# An antibody Fv against TolA, mutation by mutation

The starting design is an antibody Fv that sits across two loops and a helical patch of the cell envelope integrity protein TolA from an unclassified Mesorhizobium.

Target sequence: MHWLMVALSLAVSLVTSDYAAGAESASKQKAATYLSDKLVGCWNIPVSDEFVITRVHISLNRDGSLAAPPKILNPATEPQGKRFNDSAVRAITRCAPFTGLAAYLDSYQVWREITVNFDARVMSSSTQQK

Starting design: VH: QVQLQESGPGLVKPSETLSLTCTVSGFSVSRSWWHWVRQAPGKGLEWLGVILGGGSSFYNTPFTSRLTISVDTSKNQFSLKLSSVTAADTAVYYCARFPPRGPHHWGQGTLVTVSS VL: EIVLTQSPDFQSVTPKEKVTITCRASQSVDNELHWYQQKPDQSPKLLIKHASTLESGIPSRFSGSGSGTDFTLTINSLEAEDAATYYCQQLENLPITFGQGTKLEIK

A model of the two together, with the target as the first chain:
Amino acid sequence: MHWLMVALSLAVSLVTSDYAAGAESASKQKAATYLSDKLVGCWNIPVSDEFVITRVHISLNRDGSLAAPPKILNPATEPQGKRFNDSAVRAITRCAPFTGLAAYLDSYQVWREITVNFDARVMSSSTQQK
Amino acid sequence: QVQLQESGPGLVKPSETLSLTCTVSGFSVSRSWWHWVRQAPGKGLEWLGVILGGGSSFYNTPFTSRLTISVDTSKNQFSLKLSSVTAADTAVYYCARFPPRGPHHWGQGTLVTVSS
Amino acid sequence: EIVLTQSPDFQSVTPKEKVTITCRASQSVDNELHWYQQKPDQSPKLLIKHASTLESGIPSRFSGSGSGTDFTLTINSLEAEDAATYYCQQLENLPITFGQGTKLEIK
Repeated sequence: MHWLMVALSLAVSLVTSDYAAGAESASKQKAATYLSDKLVGCWNIPVSDEFVITRVHISLNRDGSLAAPPKILNPATEPQGKRFNDSAVRAITRCAPFTGLAAYLDSYQVWREITVNFDARVMSSSTQQK
Repeated sequence: QVQLQESGPGLVKPSETLSLTCTVSGFSVSRSWWHWVRQAPGKGLEWLGVILGGGSSFYNTPFTSRLTISVDTSKNQFSLKLSSVTAADTAVYYCARFPPRGPHHWGQGTLVTVSS
Repeated sequence: EIVLTQSPDFQSVTPKEKVTITCRASQSVDNELHWYQQKPDQSPKLLIKHASTLESGIPSRFSGSGSGTDFTLTINSLEAEDAATYYCQQLENLPITFGQGTKLEIK
């Protein structure tokens, strides 16, 4: 079920209409996969009985460092939603710089600004890190 | 009023699969997070994992290769399967709910003994 | 993984005395620290939630304090029925963890 992992990163990938035909499209797809896999390992999931999706905009330098603070696109107003929002921002800041993006510099103009969905429903125990 | 009840065999042979079911009443299994916790005789509490009502699960690291937690919404139940058991898996098994607001809920527990 | 370390492991106590049990977290759990009582052959029973909030139906001789990494459960004027094992639990992050337990016995 690769679309569970793709749902975390796909908010960005599905916007393109290119169907991954060219070298730049393949490089973008690899960059998105790298970032998704990295962030899955960095996210400490809050304990809850509810589910909150946090959408975060990430601005990146060529070296994979943050060019600006992460921006929550759907900020929560309730305490449990805020816990999820904060956990997503902490995951990004904890794992930056994303140095593996150096392998995909030919697509930098695409991944310099990216949106990530933090969605615990797409996590599985095989992809979780401590 | 939420109630949880564990059921399943109390004796399991080594190398086989331990299988338990938690029946939930007073609340929809699809609308909460549901946990399994165990306690070996004379030992402390050990968290095994959680299933979010939609079928996604998260397992404690020592159990990732052997543990499956699943939900059956039609029966309002969630279940645990632990494969390749040994004597070290002998414990009282609890199902539980830990909402951020409101009371916590535990089943009464069921002893599972792993023995030849 | 957040490790919770309780102290003491065991304590023998005279009725009517004050009992203090501590729980230290290896990293901050904010106020997501909860206290349980467990008597032999029973399920754990929630006493204190969110570090200091007394659960409904729990006697007022129980209290909790602390935040972040250092937490305390206090029993003011111990009763015989309080002989049990006590656990702290953190719900800040998955995986959920418990302290190793503190067993209280009556002298």

Numbering runs sequentially along each chain, without an antibody scheme. The heavy chain meets the target around D49, F51 and R121, while the light chain lies against target I45, V47 and R83. All structures here are predicted, and the binding outcomes are computed from them rather than measured. Each design is made from, and compared with, the best so far, called the reference.

## The heavy chain around target D49

Heavy-chain W33 rests against target V47 through E50 and F84, and hydrogen-bonds to the E50 backbone. Should I expect W33→I to boost binding?

Prediction: No, expect a steep decline. No reliable pose emerges. Isoleucine probably cannot replace the broad indole ring or its hydrogen bond.

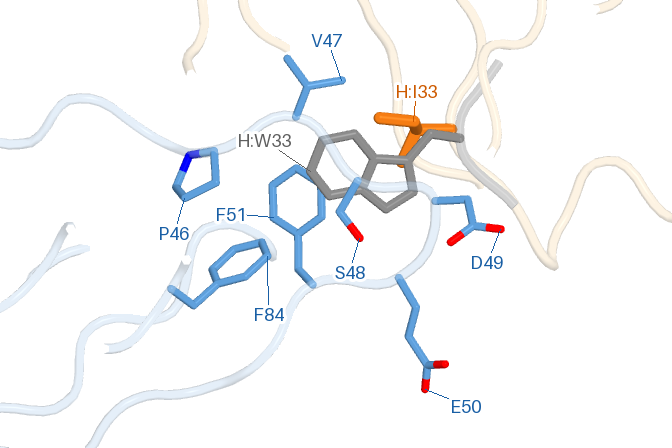
Heavy-chain W33→I, with the old side chain gray, the new one orange, and target P46 through F51 and F84 blue. In every panel, a dashed line is a polar contact in that particular model; the discussion ignores those that don't recur across predictions.

Heavy-chain P99 only grazes target D49. Is P99→I a predicted upgrade over the reference?

Prediction: No, it is a large downgrade, with no dependable pose. So faint a contact does not explain this; proline may help shape its loop.

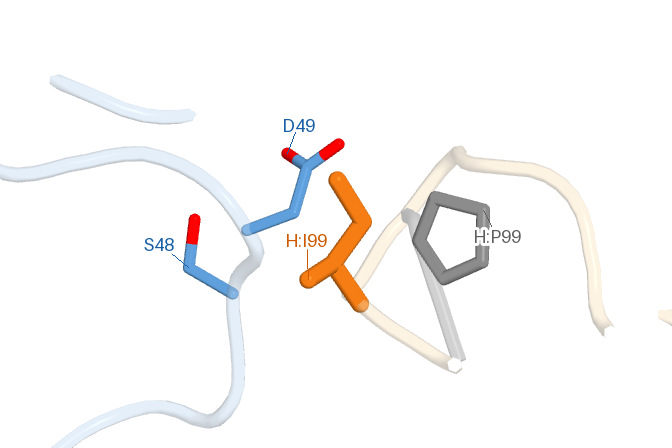
Heavy-chain P99→I laid onto the earlier pose, beside target S48 and D49.

The next design combines heavy-chain W33→T, S56→Y and F58→K with light-chain N93→V. The original residues touch the target's V47–E50 stretch and F84, R121, Q128 and N44, respectively. Is it a poorer predicted binder than the reference?

Prediction: Yes, a far poorer one, and its placement is uncertain. Losing tryptophan is a plausible cause, though the other mutations may contribute.

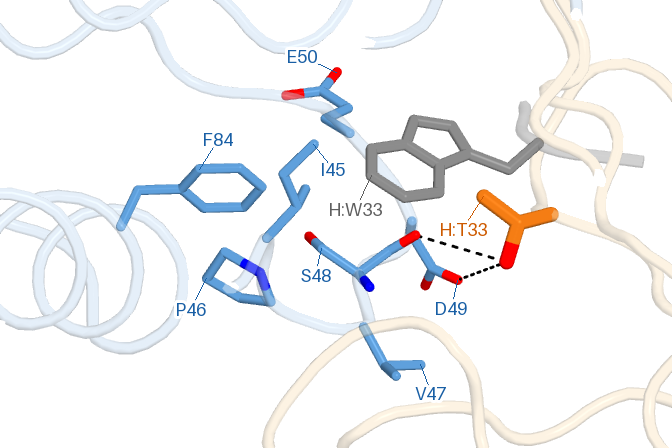
Heavy-chain W33→T beside target I45 through E50 and F84.

## The edges of the interface

Heavy-chain S57 brushes target M123, S124, S125 and Q128. Does S57→A gain or lose predicted affinity?

Prediction: It gains affinity and becomes the reference. Alanine merely skims target S124 and Q128, so the contacts offer no clear explanation.

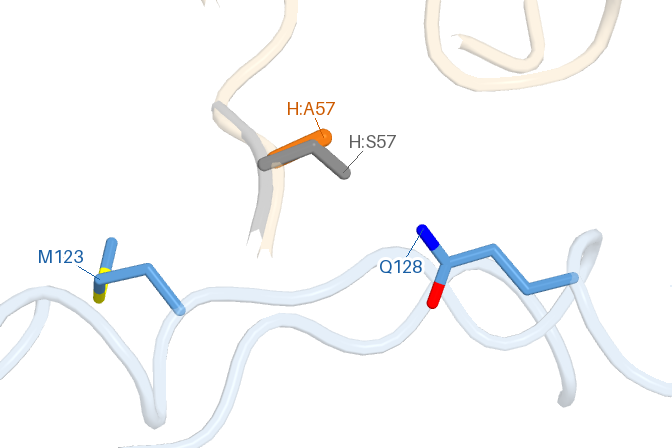
Heavy-chain S57→A near target M123 and Q128, with the old binder laid onto the new pose.

Heavy-chain R31 grazes target D49, and heavy-chain P100 lies against target S48, D49 and Q80. Light-chain E92 forms a salt bridge with target R83 and hydrogen-bonds through its backbone to target V47 and R83. How do heavy-chain R31→K and P100→H with light-chain E92→Y alter the interaction?

Prediction: The interaction is enhanced, and all three mutations carry forward. Lysine brushes target D49 and F51. Histidine contacts target Q80 while its backbone bonds to D49. Tyrosine keeps the backbone bonds without the salt bridge. The added bond to D49 may help, but no mutation is tested alone.

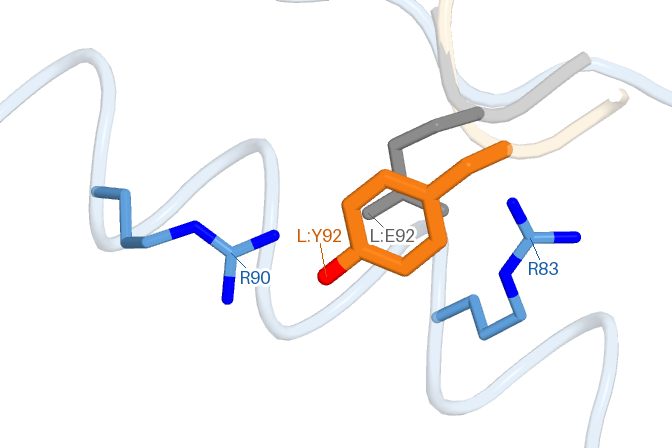
Light-chain E92→Y beside target R83 and R90.

Heavy-chain S30 skims target F51, and heavy-chain Y59 now has no stable contact. Light-chain Y92 bonds to target V47 and R83, and light-chain N93 leans on target N44. What consequence do heavy-chain S30→L and Y59→E with light-chain Y92→R and N93→F have for binding?

Prediction: Modelled binding becomes much weaker, with no trustworthy pose. Arginine near target R83 and R90 might be repelled, although the cause cannot be singled out.

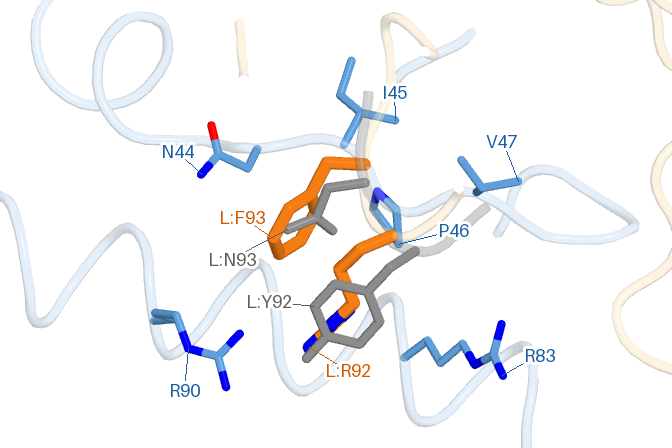
Light-chain Y92→R and N93→F beside target N44 through V47, R83 and R90.

## The surface around target F51 and A120

Heavy-chain L52 contacts target F51, A120 and R121, and heavy-chain S56 bonds to the backbone of the latter two. Heavy-chain P99 now rests on target D49, and light-chain N93 on target N44. Should I expect heavy-chain L52→T, S56→Y and P99→R with light-chain N93→S to boost binding?

Prediction: No, expect a decline. Threonine retains only target F51, tyrosine meets F51, R121 and S124 without the old hydrogen bonds, and serine keeps N44. The pose shifts, and the new arginine pairs with target D49 while heavy-chain R97 loses that salt bridge. Heavy-chain W33 also loses target F84 and its bond to E50. New bonds elsewhere apparently do not compensate.

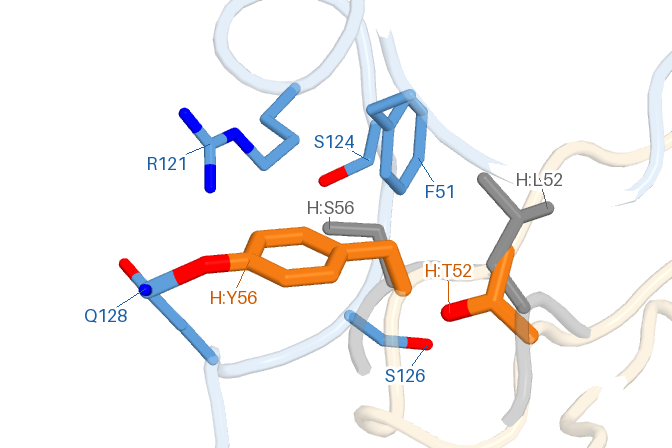
Heavy-chain S56→Y and L52→T near target F51, R121 and S124, with the old binder laid onto the new pose.

In the reference, heavy-chain W33 spans target V47, S48, D49, F51 and F84 and bonds to the E50 backbone. Is W33→Y a predicted upgrade?

Prediction: No, it is a major downgrade. Tyrosine contacts only target S48, bonding to its backbone. The Fv shifts, gaining contact with target Q128 but losing the salt bridge from heavy-chain R97 to target D49. An aromatic ring alone seems insufficient; the site probably suits the indole's size and shape.

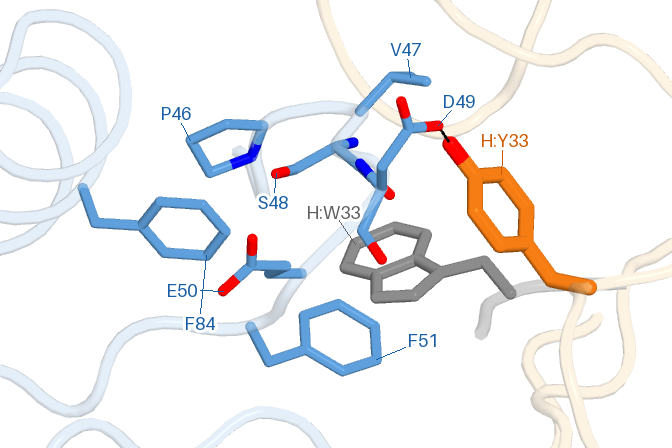
Heavy-chain W33→Y beside target P46 through F51 and F84.

Heavy-chain F58 now sits against target I45, A120 and M123. Light-chain I96 touches target V47, while light-chain D30 and S52 make no lasting contact. Is the design with heavy-chain F58→Y and light-chain D30→G, S52→T and I96→V a poorer predicted binder than the reference?

Prediction: No, it is a better one and becomes the reference. Tyrosine stays against target I45 and A120 and adds a hydrogen bond to the A120 backbone. Valine keeps target V47, and the other two positions still lack steady partners. The added hydroxyl is a plausible contributor, though its effect is not isolated.

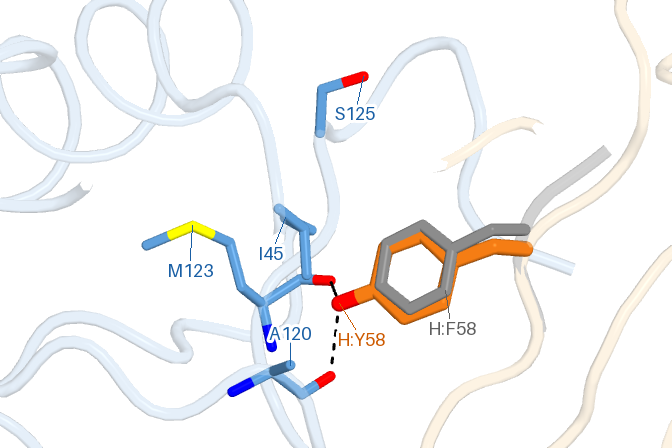
Heavy-chain F58→Y beside target I45, A120, M123 and S125.

## Both chains along target I45 to D49

Heavy-chain Y58 engages target I45 and A120, light-chain L91 covers target V47, and the backbone of light-chain Y92 bonds to target V47 and R83. Does heavy-chain Y58→G with light-chain L91→Q and Y92→L gain or lose predicted affinity?

Prediction: It loses a great deal, and no convincing pose remains. Removing a ring and making a nonpolar contact polar may together undermine packing on target I45 and V47.

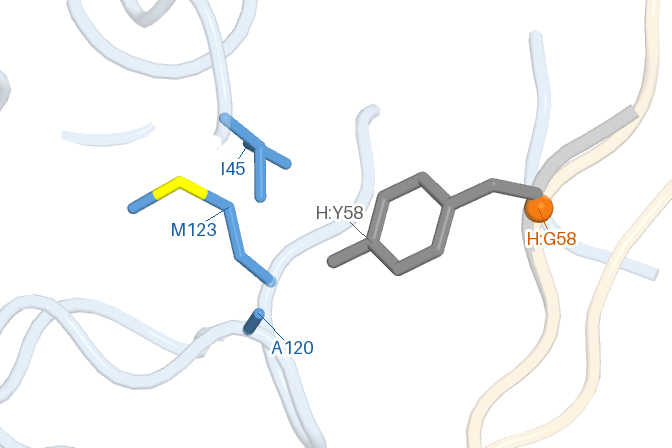
Heavy-chain Y58→G laid onto the earlier pose, beside target I45, A120 and M123.

Heavy-chain K31 and F98 both graze target D49, the lysine also reaching F51. Heavy-chain H100 engages target D49 and Q80, and light-chain Y92 target V47 and R83. How do heavy-chain K31→R, F98→L and H100→L with light-chain Y92→G alter the interaction?

Prediction: The interaction is greatly diminished, and the pose is unresolved. Glycine may loosen a backbone that bonds to the target, and the leucines may reshape their loop, but these effects cannot be separated.

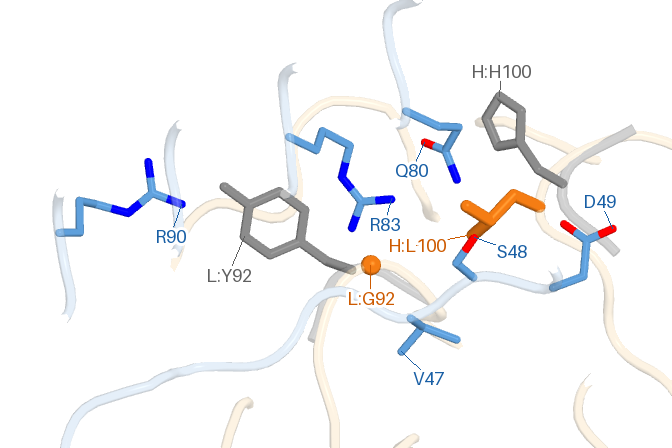
Heavy-chain H100→L and light-chain Y92→G laid onto the earlier pose, near target V47, D49, Q80 and R83.

What consequence do heavy-chain Y58→L and H100→P with light-chain Y92→T have for binding? The outgoing residues contact target I45 and A120, D49 and Q80, and V47 and R83, respectively.

Prediction: Computed binding becomes weaker. Leucine touches target S124 instead of I45 and A120. Proline rests on target S48, D49 and Q80 but has no backbone NH to donate, while threonine preserves the backbone bonds. The lost hydrogen bonds to target A120 and D49 probably both matter.

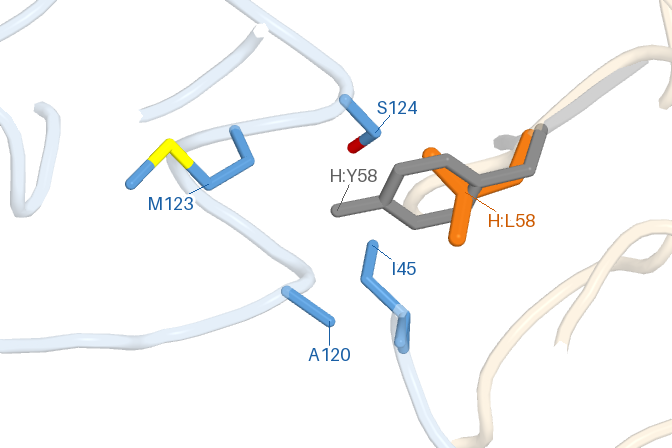
Heavy-chain Y58→L beside target I45, A120, M123 and S124.

## The heavy-chain loops beside target F51

Heavy-chain G53 skims target F51, and heavy-chain S56 bonds to target R121 through both side chain and backbone. Light-chain L94 covers target I45 and V47 and pairs with the I45 backbone. Should I expect heavy-chain G53→I and S56→A with light-chain L94→T to boost binding?

Prediction: No, expect a sharp decline. Isoleucine presses on target F51 and threonine adds bonds to N44 and I45, but threonine loses V47 and alanine loses the R121 bonds. The pose shifts, costing heavy-chain W33 its target E50 bond and F84 contact. Added bulk and lost anchoring may together displace the Fv.

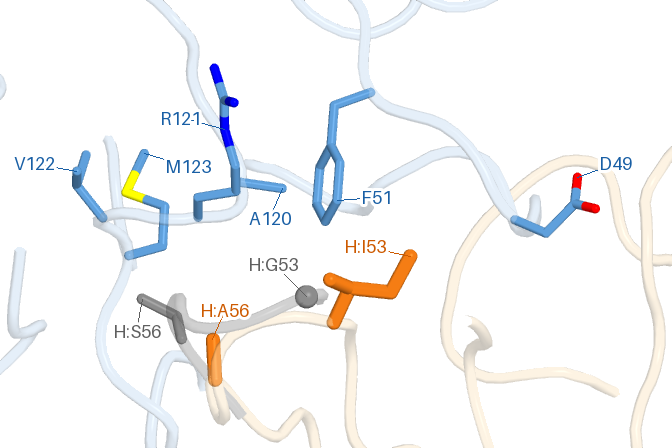
Heavy-chain S56→A and G53→I near target D49, F51 and A120 through M123.

Heavy-chain S32 lightly touches target D49 and F51. Is S32→F a predicted upgrade over the reference?

Prediction: No, it is a large downgrade. Phenylalanine lies against target D49, which loses its salt bridge with heavy-chain R97. The ring probably crowds that charged pair, and new contact between light-chain Y92 and target R83 does not appear to offset this.

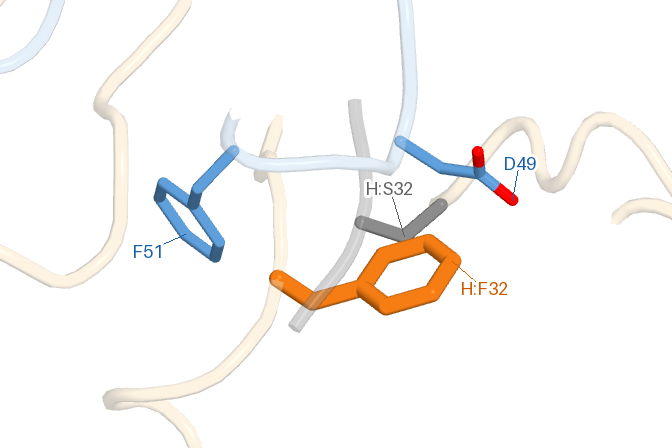
Heavy-chain S32→F beside target D49 and F51.

## The whole interface

The best design carries heavy-chain R31→K, S57→A, F58→Y and P100→H with light-chain D30→G, S52→T, E92→Y and I96→V. It is predicted to bind far better than the start, and its interface is modelled with confidence.

Final design: VH: QVQLQESGPGLVKPSETLSLTCTVSGFSVSKSWWHWVRQAPGKGLEWLGVILGGGSAYYNTPFTSRLTISVDTSKNQFSLKLSSVTAADTAVYYCARFPHRGPHHWGQGTLVTVSS VL: EIVLTQSPDFQSVTPKEKVTITCRASQSVGNELHWYQQKPDQSPKLLIKHATTLESGIPSRFSGSGSGTDFTLTINSLEAEDAATYYCQQLYNLPVTFGQGTKLEIK

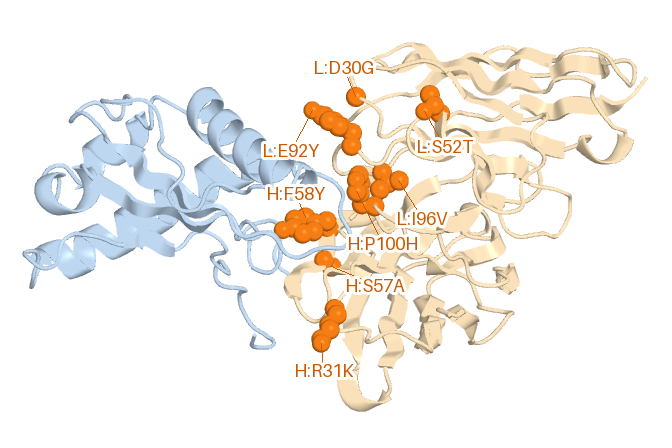
The final complex, with the target pale blue, the binder pale orange, and side chains that differ from the start as orange spheres.

On the heavy chain, the predictions favor tryptophan at 33, spanning the target's V47–F51 loop and F84, and arginine at 97, paired with target D49. Nearby they favor a small serine at 32, proline at 99 and, with less certainty, histidine at 100. Against target A120 and R121, combined mutations point to leucine at 52 for packing, with serine at 56 and tyrosine at 58 offering hydroxyls to the target backbone. Alanine is preferred to serine at 57.

On the light chain, they favor nonpolar side chains at 91, 94 and 96 around target V47, and backbone hydrogen bonds from 92 and 94. The salt bridge to target R83 appears dispensable.

They argue against replacing heavy-chain W33 or P99, crowding target D49, or giving up the hydrogen bonds to target A120 and R121, even in exchange for new contacts elsewhere.